Scientist: The surface this nanobody covers is mostly a set of strands on a bacterial protein, the YchJ-like middle NTF2-like domain-containing protein.

The target sequence is: MKNCYCSSDRPFADCCQLFLEGKAKPSTAEALMRSRYSAYVTVDVAYLLKTTHPSTRKLHNAETIENWAKSNSWQRLEIISIVDGGEKDKQGIVEFKVFYLDSESKPQIHHERSNFAKELGKWFFVDGKIIEIII

The starting nanobody is: QVQLQESGGGLVQAGGSLRLSCAASGITFNFAVVAWYRQTPGKQRERIAIILMDGSTKYVDSVKGRFTISRDDAKNTMYLQMNSLIPEDTAVYYCNLVNFGSTTVDNFWGRGTQVTVSS

Folding the sequences together gives this model.
Amino acid sequence: MKNCYCSSDRPFADCCQLFLEGKAKPSTAEALMRSRYSAYVTVDVAYLLKTTHPSTRKLHNAETIENWAKSNSWQRLEIISIVDGGEKDKQGIVEFKVFYLDSESKPQIHHERSNFAKELGKWFFVDGKIIEIII
Amino acid sequence: QVQLQESGGGLVQAGGSLRLSCAASGITFNFAVVAWYRQTPGKQRERIAIILMDGSTKYVDSVKGRFTISRDDAKNTMYLQMNSLIPEDTAVYYCNLVNFGSTTVDNFWGRGTQVTVSS
Repeated sequence: MKNCYCSSDRPFADCCQLFLEGKAKPSTAEALMRSRYSAYVTVDVAYLLKTTHPSTRKLHNAETIENWAKSNSWQRLEIISIVDGGEKDKQGIVEFKVFYLDSESKPQIHHERSNFAKELGKWFFVDGKIIEIII
Repeated sequence: QVQLQESGGGLVQAGGSLRLSCAASGITFNFAVVAWYRQTPGKQRERIAIILMDGSTKYVDSVKGRFTISRDDAKNTMYLQMNSLIPEDTAVYYCNLVNFGSTTVDNFWGRGTQVTVSS
């Protein structure tokens, strides 16, 4: 049985697959964020667009999302911190790192702090800020 | 200090086999992606085989079906089994380990081992 791409240590079938197939909805910002990562891994562009908040959805291009998802080899998701975003909240912030190999097989880290909002019982990704580490 | 050391290269006749080994010291294979590359003079290094973190493997077409990448995490060693060798496989072979287990990404390379396939 395949473990979920999102690194939750649960089977994919019992984790993100339920959300991607529409059999359940994420109840927290973290669950939505993990499912969106799995959507990048499986190149589920429709899921990524419909889970983006309506206020920011039109800023995203389906072809650009598809090319980004396909050109990278996604290896690991790490949740860094979560502020709010629980079942009772209407807003949440999830900071995470995504580790991947780019189109030239070079290792990369995508570090982002993302805002989420809950409307009519559904969580949405609103926008995010890329965090650059200067050492 | 992390070091990768290839072994098992050498001269082999066409149709023969070799098994390359790459032993890692100073690091474990947790959260590691491991790969083999090869390089002929005047050309860029080419990735020929990789094991991703989910355990899946990928090969370039020129070696698919003939080469097999594997790893032994208990020994911190990766391998490349090379069967049905042809002269075009002549190259310096490098092992590569990318560790995704820290707050940064660590990318390590071996020194290379020569494989020469005679006709």

Colleague: Numbering runs sequentially along each chain, without an antibody scheme. Every structure and binding verdict here comes from computation, not experiment. The binder's CDR1 and CDR2 loops meet target Gln75 and Arg76, while CDR3 reaches from there to Lys97, Pro107 and Ile109. Each round is compared with the baseline, the best design so far.

Scientist: Is Thr103Asp, in CDR3, harmful or helpful?

Colleague: Helpful, the prediction says. Threonine makes a backbone hydrogen bond with target Lys97, whereas aspartate forms a salt bridge, plausibly a better match for that positive charge. Asp103 joins the baseline.

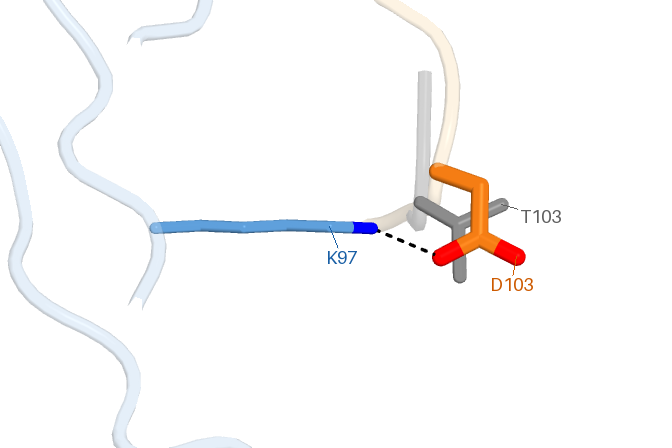
Thr103Asp beside target Lys97, with the old side chain gray, the new one orange and target residues blue. These views use one predicted model apiece and draw its polar contacts as dashes; some don't hold up in repeat predictions, and the text doesn't count them.

Scientist: Is binding preserved with Ser102Arg, next door?

Colleague: No, it's predicted to be reduced. Serine only grazes target Phe99 and Ile109. Arginine forms a salt bridge with target Glu78, and binder Gly101 gains a backbone hydrogen bond to Arg76. These gains don't explain the decline, and the baseline stays.

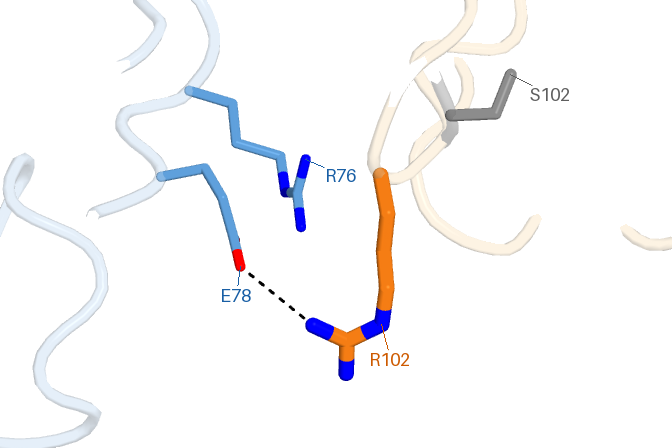
Ser102Arg with target Arg76 and Glu78.

Scientist: Should Met53Pro, Phe100Trp and Ser102Arg together keep, gain or lose binding?

Colleague: They're likely to lose a great deal, with no reliable binding position predicted. In the baseline, CDR2's Met53 lies against target Gln75 and Arg76, and CDR3's Phe100 nestles among Gln75, Phe99, Tyr100, Leu101 and Pro107. No single mutation can be blamed.

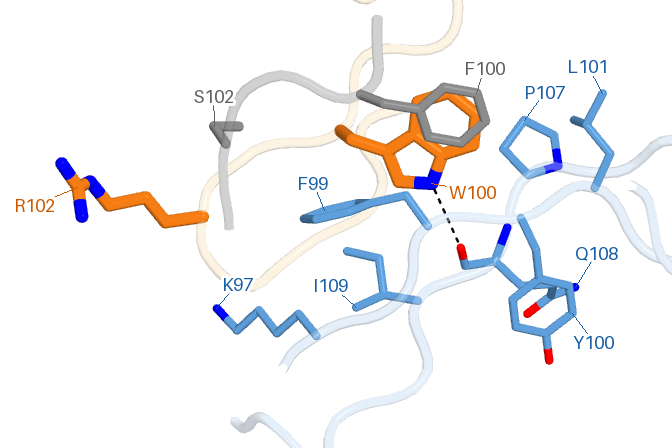
Phe100Trp and Ser102Arg near target Lys97, Phe99 and Pro107.

Scientist: After Val33Met and Ser102Arg, does the nanobody bind more or less avidly?

Colleague: Far less avidly, by prediction. CDR1's Val33 rests against target Gln75. Both replacements are longer, but the variant's placement is too uncertain to show what they touch.

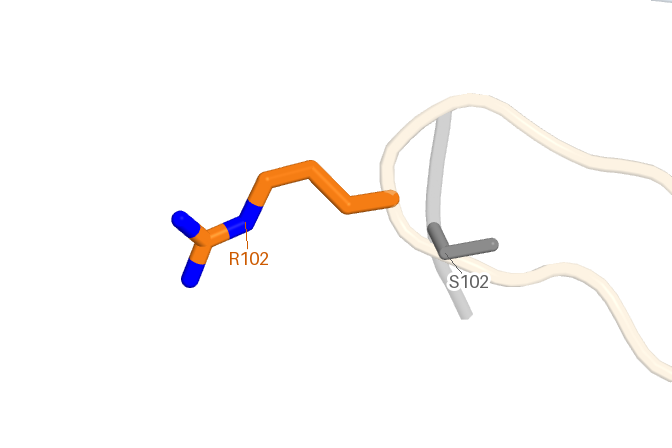
Ser102Arg, with no target residue near enough to draw.

Scientist: What's the effect of Phe31Val, Val33Ile and Leu52Arg?

Colleague: Negative, and strongly so in the prediction. Binder Phe31 leans on target Arg76, and Val33 and Leu52 on Gln75. Losing a ring while adding bulk and charge may spoil that fit, though no dependable complex emerges to show it.

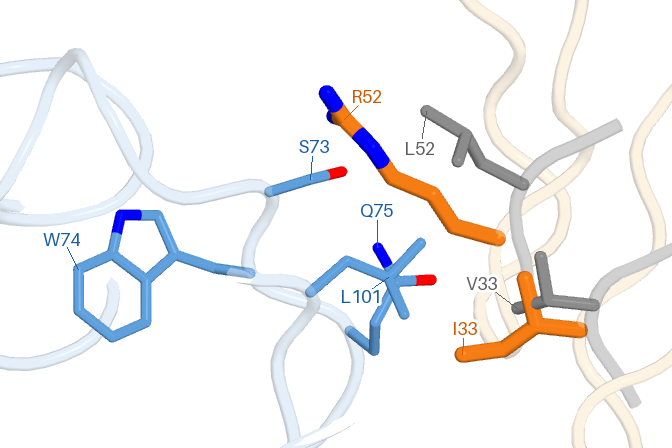
Leu52Arg and Val33Ile near target Ser73, Trp74, Gln75 and Leu101.

Scientist: Are Leu52Tyr, Phe100His and Gly101Thr harmful or helpful?

Colleague: Very harmful, computationally, and the docking is uncertain. Histidine is smaller and more polar than phenylalanine, while threonine restricts the backbone where glycine skims target Arg76. Either could matter, as could the bulkier tyrosine by Gln75.

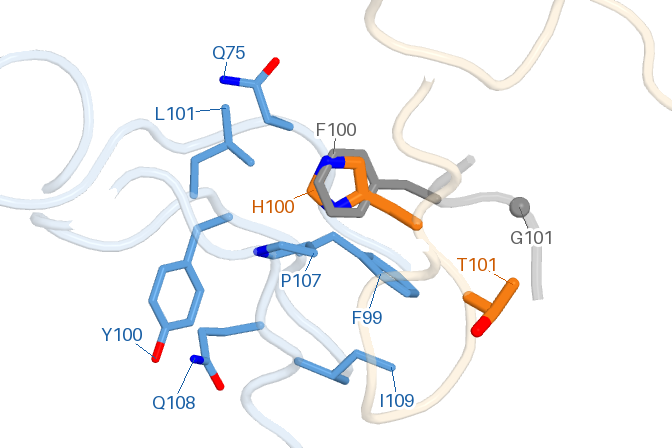
Phe100His and Gly101Thr overlaid on the baseline pose, near target Gln75, Phe99 and Pro107.

Scientist: Is binding preserved with Asn99Arg and Phe100Trp, both in CDR3?

Colleague: Preserved and improved, the prediction says. Tryptophan keeps phenylalanine's packing partners, reaches target Ile109 and hydrogen-bonds to the backbone of Gln108. Binder Ser102 gains a hydrogen bond to Lys97, while Phe31 leaves Arg76. Binder position 99 has no lasting contact either way, so the larger ring is a tempting explanation, but neither mutation is tested alone. Both enter the baseline.

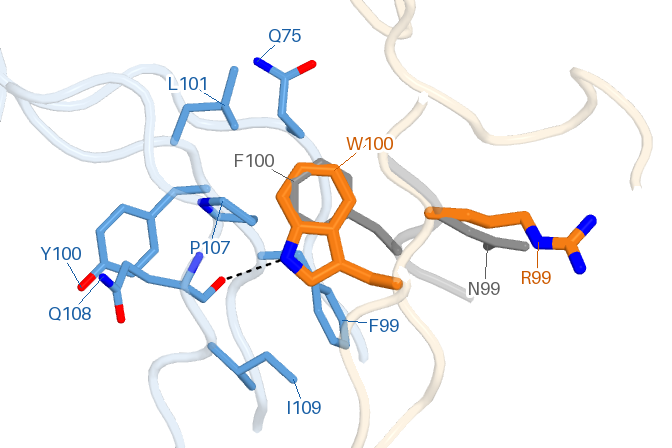
Phe100Trp and Asn99Arg with target Gln75, Phe99, Gln108 and Ile109.

Scientist: Do you expect Met53Pro, Asp54Pro and Ser102Arg to keep, gain or lose binding?

Colleague: To lose heavily, with no trustworthy complex predicted. Binder Asp54 only brushes target Lys2, but Met53 has a backbone hydrogen bond to Gln75, and Ser102 bonds to Lys97. Adjacent prolines may overconstrain CDR2.

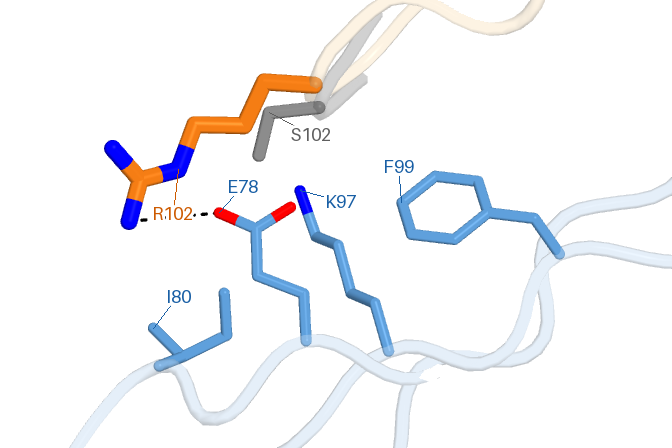
Ser102Arg near target Glu78, Ile80, Lys97 and Phe99.

Scientist: With Val33Met, Met53Pro and Ser102Arg, is binding more or less avid?

Colleague: Much less avid, in the model. Two binder residues that lie against target Gln75 change at once, along with the serine at Lys97. The new contacts can't be read with any certainty.

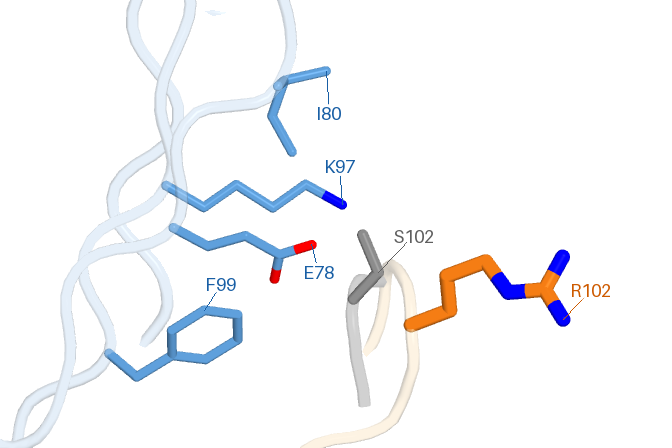
Ser102Arg with target Glu78, Ile80, Lys97 and Phe99.

Scientist: What's the effect of Val33Met alone?

Colleague: Negative, by a wide predicted margin. Methionine keeps valine's contact with target Gln75 and adds Leu101, and binder Asp54 gains a salt bridge to Lys2. Nothing there accounts for the loss.

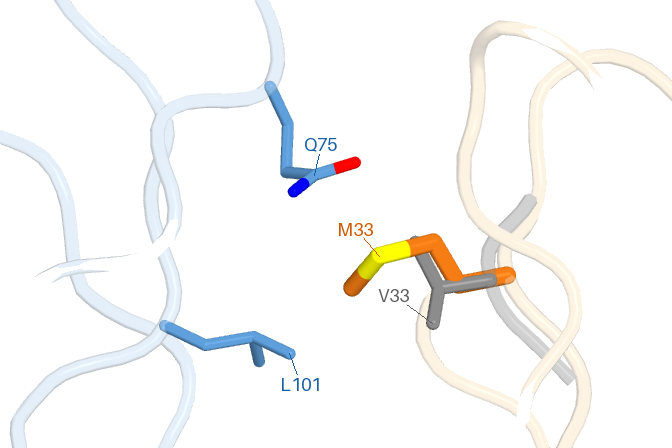
Val33Met with target Gln75 and Leu101.

Scientist: Are Leu52Ile, Asp54Phe and Ser102Tyr harmful or helpful?

Colleague: Predicted to be very harmful, leaving the binder without a convincing position. Branching changes beside target Gln75, and rings replace small polar side chains by Lys2 and Lys97. Crowding is possible, but the causes can't be separated.

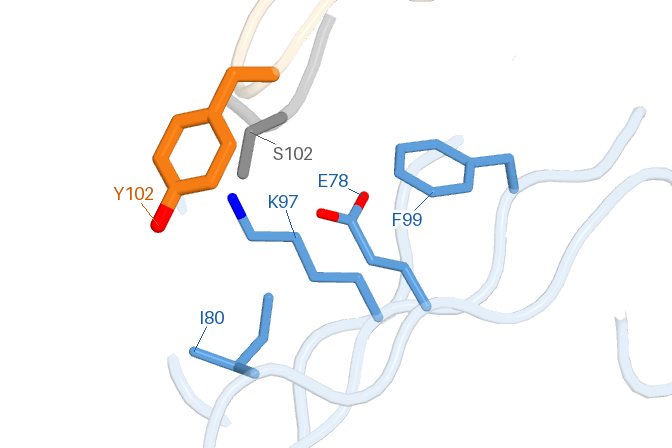
Ser102Tyr near target Glu78, Ile80, Lys97 and Phe99.

Scientist: Is binding preserved with Met53Pro alone?

Colleague: No, it's sharply reduced in the prediction. Proline only skims target Gln75 and Leu101, losing methionine's packing and backbone hydrogen bond. Binder Val33 and Leu52 also leave Gln75, framework Arg47 trades Ser105 for the Glu104 backbone, and Phe31 settles against Gln75 and Arg76. Proline has no backbone NH and restricts the loop, which may explain why every variant with Pro53 fares badly.

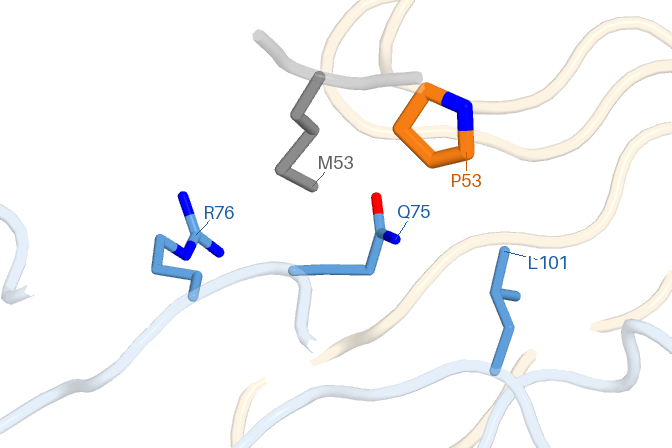
Met53Pro with target Gln75, Arg76 and Leu101.

Scientist: Should Val33Met, Asp54Pro and Ser102Arg keep, gain or lose binding?

Colleague: They're likely to gain, and all three join the baseline. Met33 shifts from target Gln75 to Leu101, and Pro54 lies against Lys2, Asn3 and Tyr5. Arg102 forms a salt bridge with Glu78, runs along Ile80 and Lys97, and retains the backbone bond to Lys97. Binder Phe31 gains a backbone hydrogen bond to Gln75, while Arg47 and Leu52 pick up Ser73.

Met33 and Arg102 fare poorly on earlier baselines, separately and together. Perhaps Pro54 shapes CDR2 to accommodate them, but it is never tested alone.

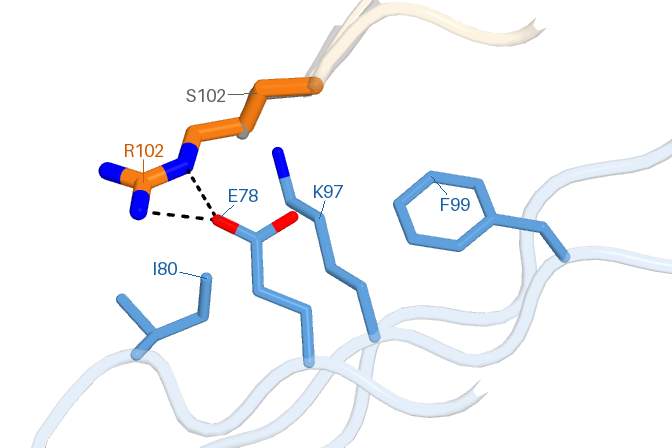
Ser102Arg among target Glu78, Ile80, Lys97 and Phe99.

Scientist: After Asn107Glu, in CDR3, is binding more or less avid?

Colleague: Less avid, the model suggests, so asparagine stays. Both side chains touch target Pro107, so contacts don't settle why. A charge may be unwelcome beside that nonpolar ring.

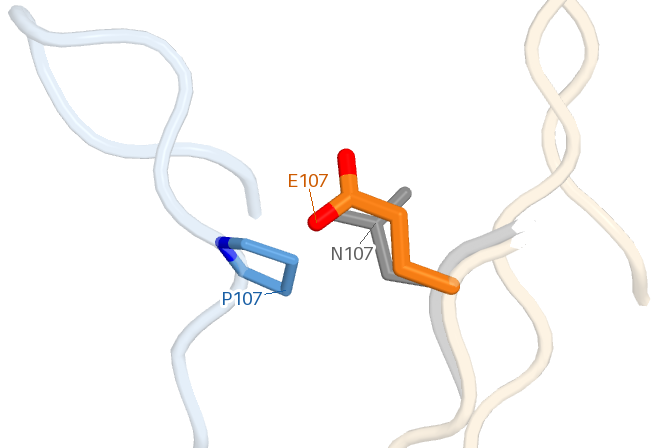
Asn107Glu against target Pro107.

Scientist: What does Trp100Ser do?

Colleague: The predicted effect is negative, severely so, and no credible docking remains. Serine cannot span the patch that tryptophan covers, from target Gln75 across Phe99 to Ile109, which suggests that the ring anchors the interface.

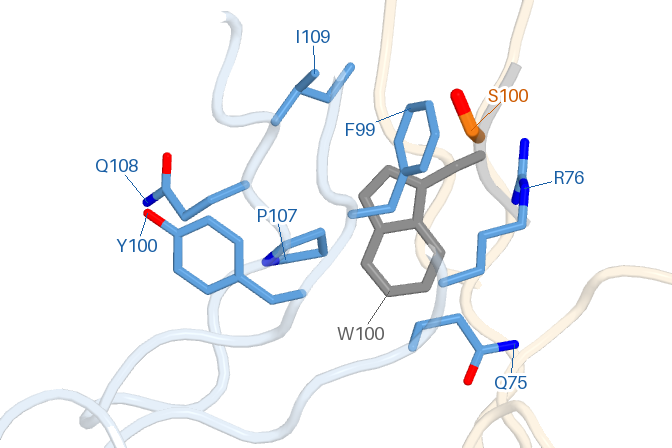
Trp100Ser overlaid on the baseline pose, near target Gln75, Phe99, Pro107 and Ile109.

Scientist: Is Val98Gly, in CDR3, harmful or helpful?

Colleague: Very harmful, by prediction, with the binder's placement in doubt. Valine sits against target Pro107. Glycine removes that nonpolar side chain and may also loosen the loop carrying Trp100.

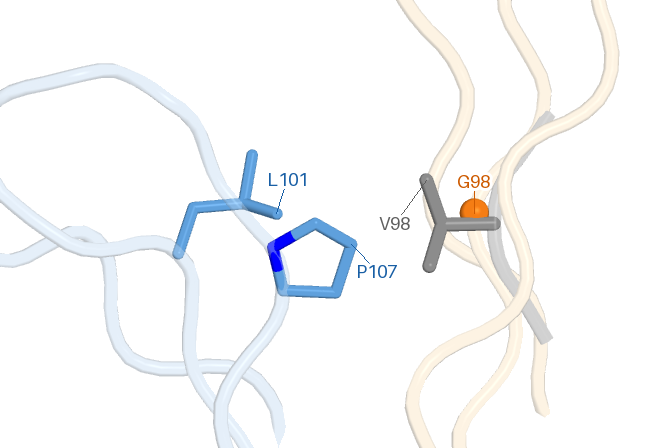
Val98Gly overlaid on the baseline pose, near target Leu101 and Pro107.

Scientist: Is binding preserved with Ala32Tyr, Met33Gln and Ser56Asp?

Colleague: No, it's predicted to fall steeply, and no reliable arrangement emerges. Binder Ala32 grazes target Gln75, Met33 meets Leu101, and CDR2's Ser56 hydrogen-bonds to Lys2. Tyrosine may crowd the site, or glutamine may suit leucine poorly. The possible charge pairing of aspartate with Lys2 doesn't rescue the combination.

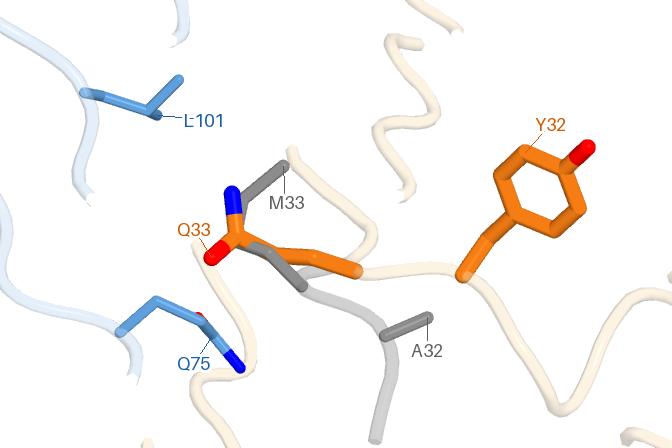
Met33Gln and Ala32Tyr near target Gln75 and Leu101.

Scientist: Which design comes out best overall?

Colleague: The one with Val33Met, Asp54Pro, Asn99Arg, Phe100Trp, Ser102Arg and Thr103Asp. Its modelled interface is confident, and its predicted binding is far better than the starting nanobody's.

Its sequence is: QVQLQESGGGLVQAGGSLRLSCAASGITFNFAMVAWYRQTPGKQRERIAIILMPGSTKYVDSVKGRFTISRDDAKNTMYLQMNSLIPEDTAVYYCNLVRWGRDTVDNFWGRGTQVTVSS

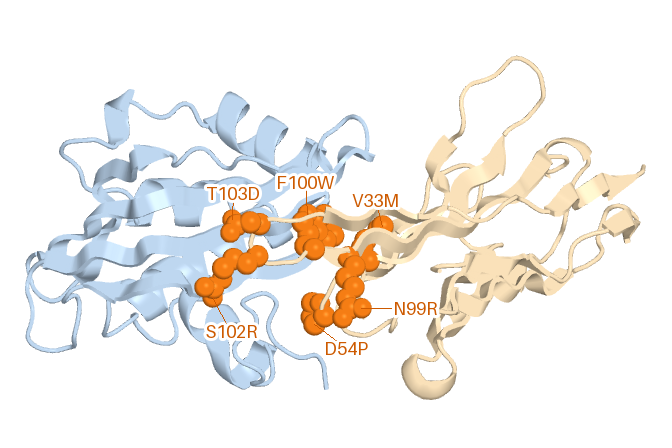
The final complex, with the target pale blue, the binder pale orange and side chains that differ from the start as orange spheres.

Scientist: So what does this target want from a binder?

Colleague: The predictions favor a large aromatic at binder position 100, over target Phe99, Pro107 and Ile109, with nonpolar Val98 and Val105 and neutral Asn107 around target Pro107. They favor an acidic side chain at 103, facing Lys97. Binder Leu52 and Met53 hold the strand around Gln75, helped by Phe31's backbone, while Arg47 and Ser56 supply hydrogen bonds. Met33 at Leu101, Pro54 near the target's N-terminus and Arg102 at Glu78 are favored as a set, in the design carrying Arg99 and Trp100.

They argue against proline at 53, stripping the side chain at 98 or the ring at 100, and glutamate at 107. An added salt bridge is not enough to judge by, since its predicted worth depends on the surrounding residues.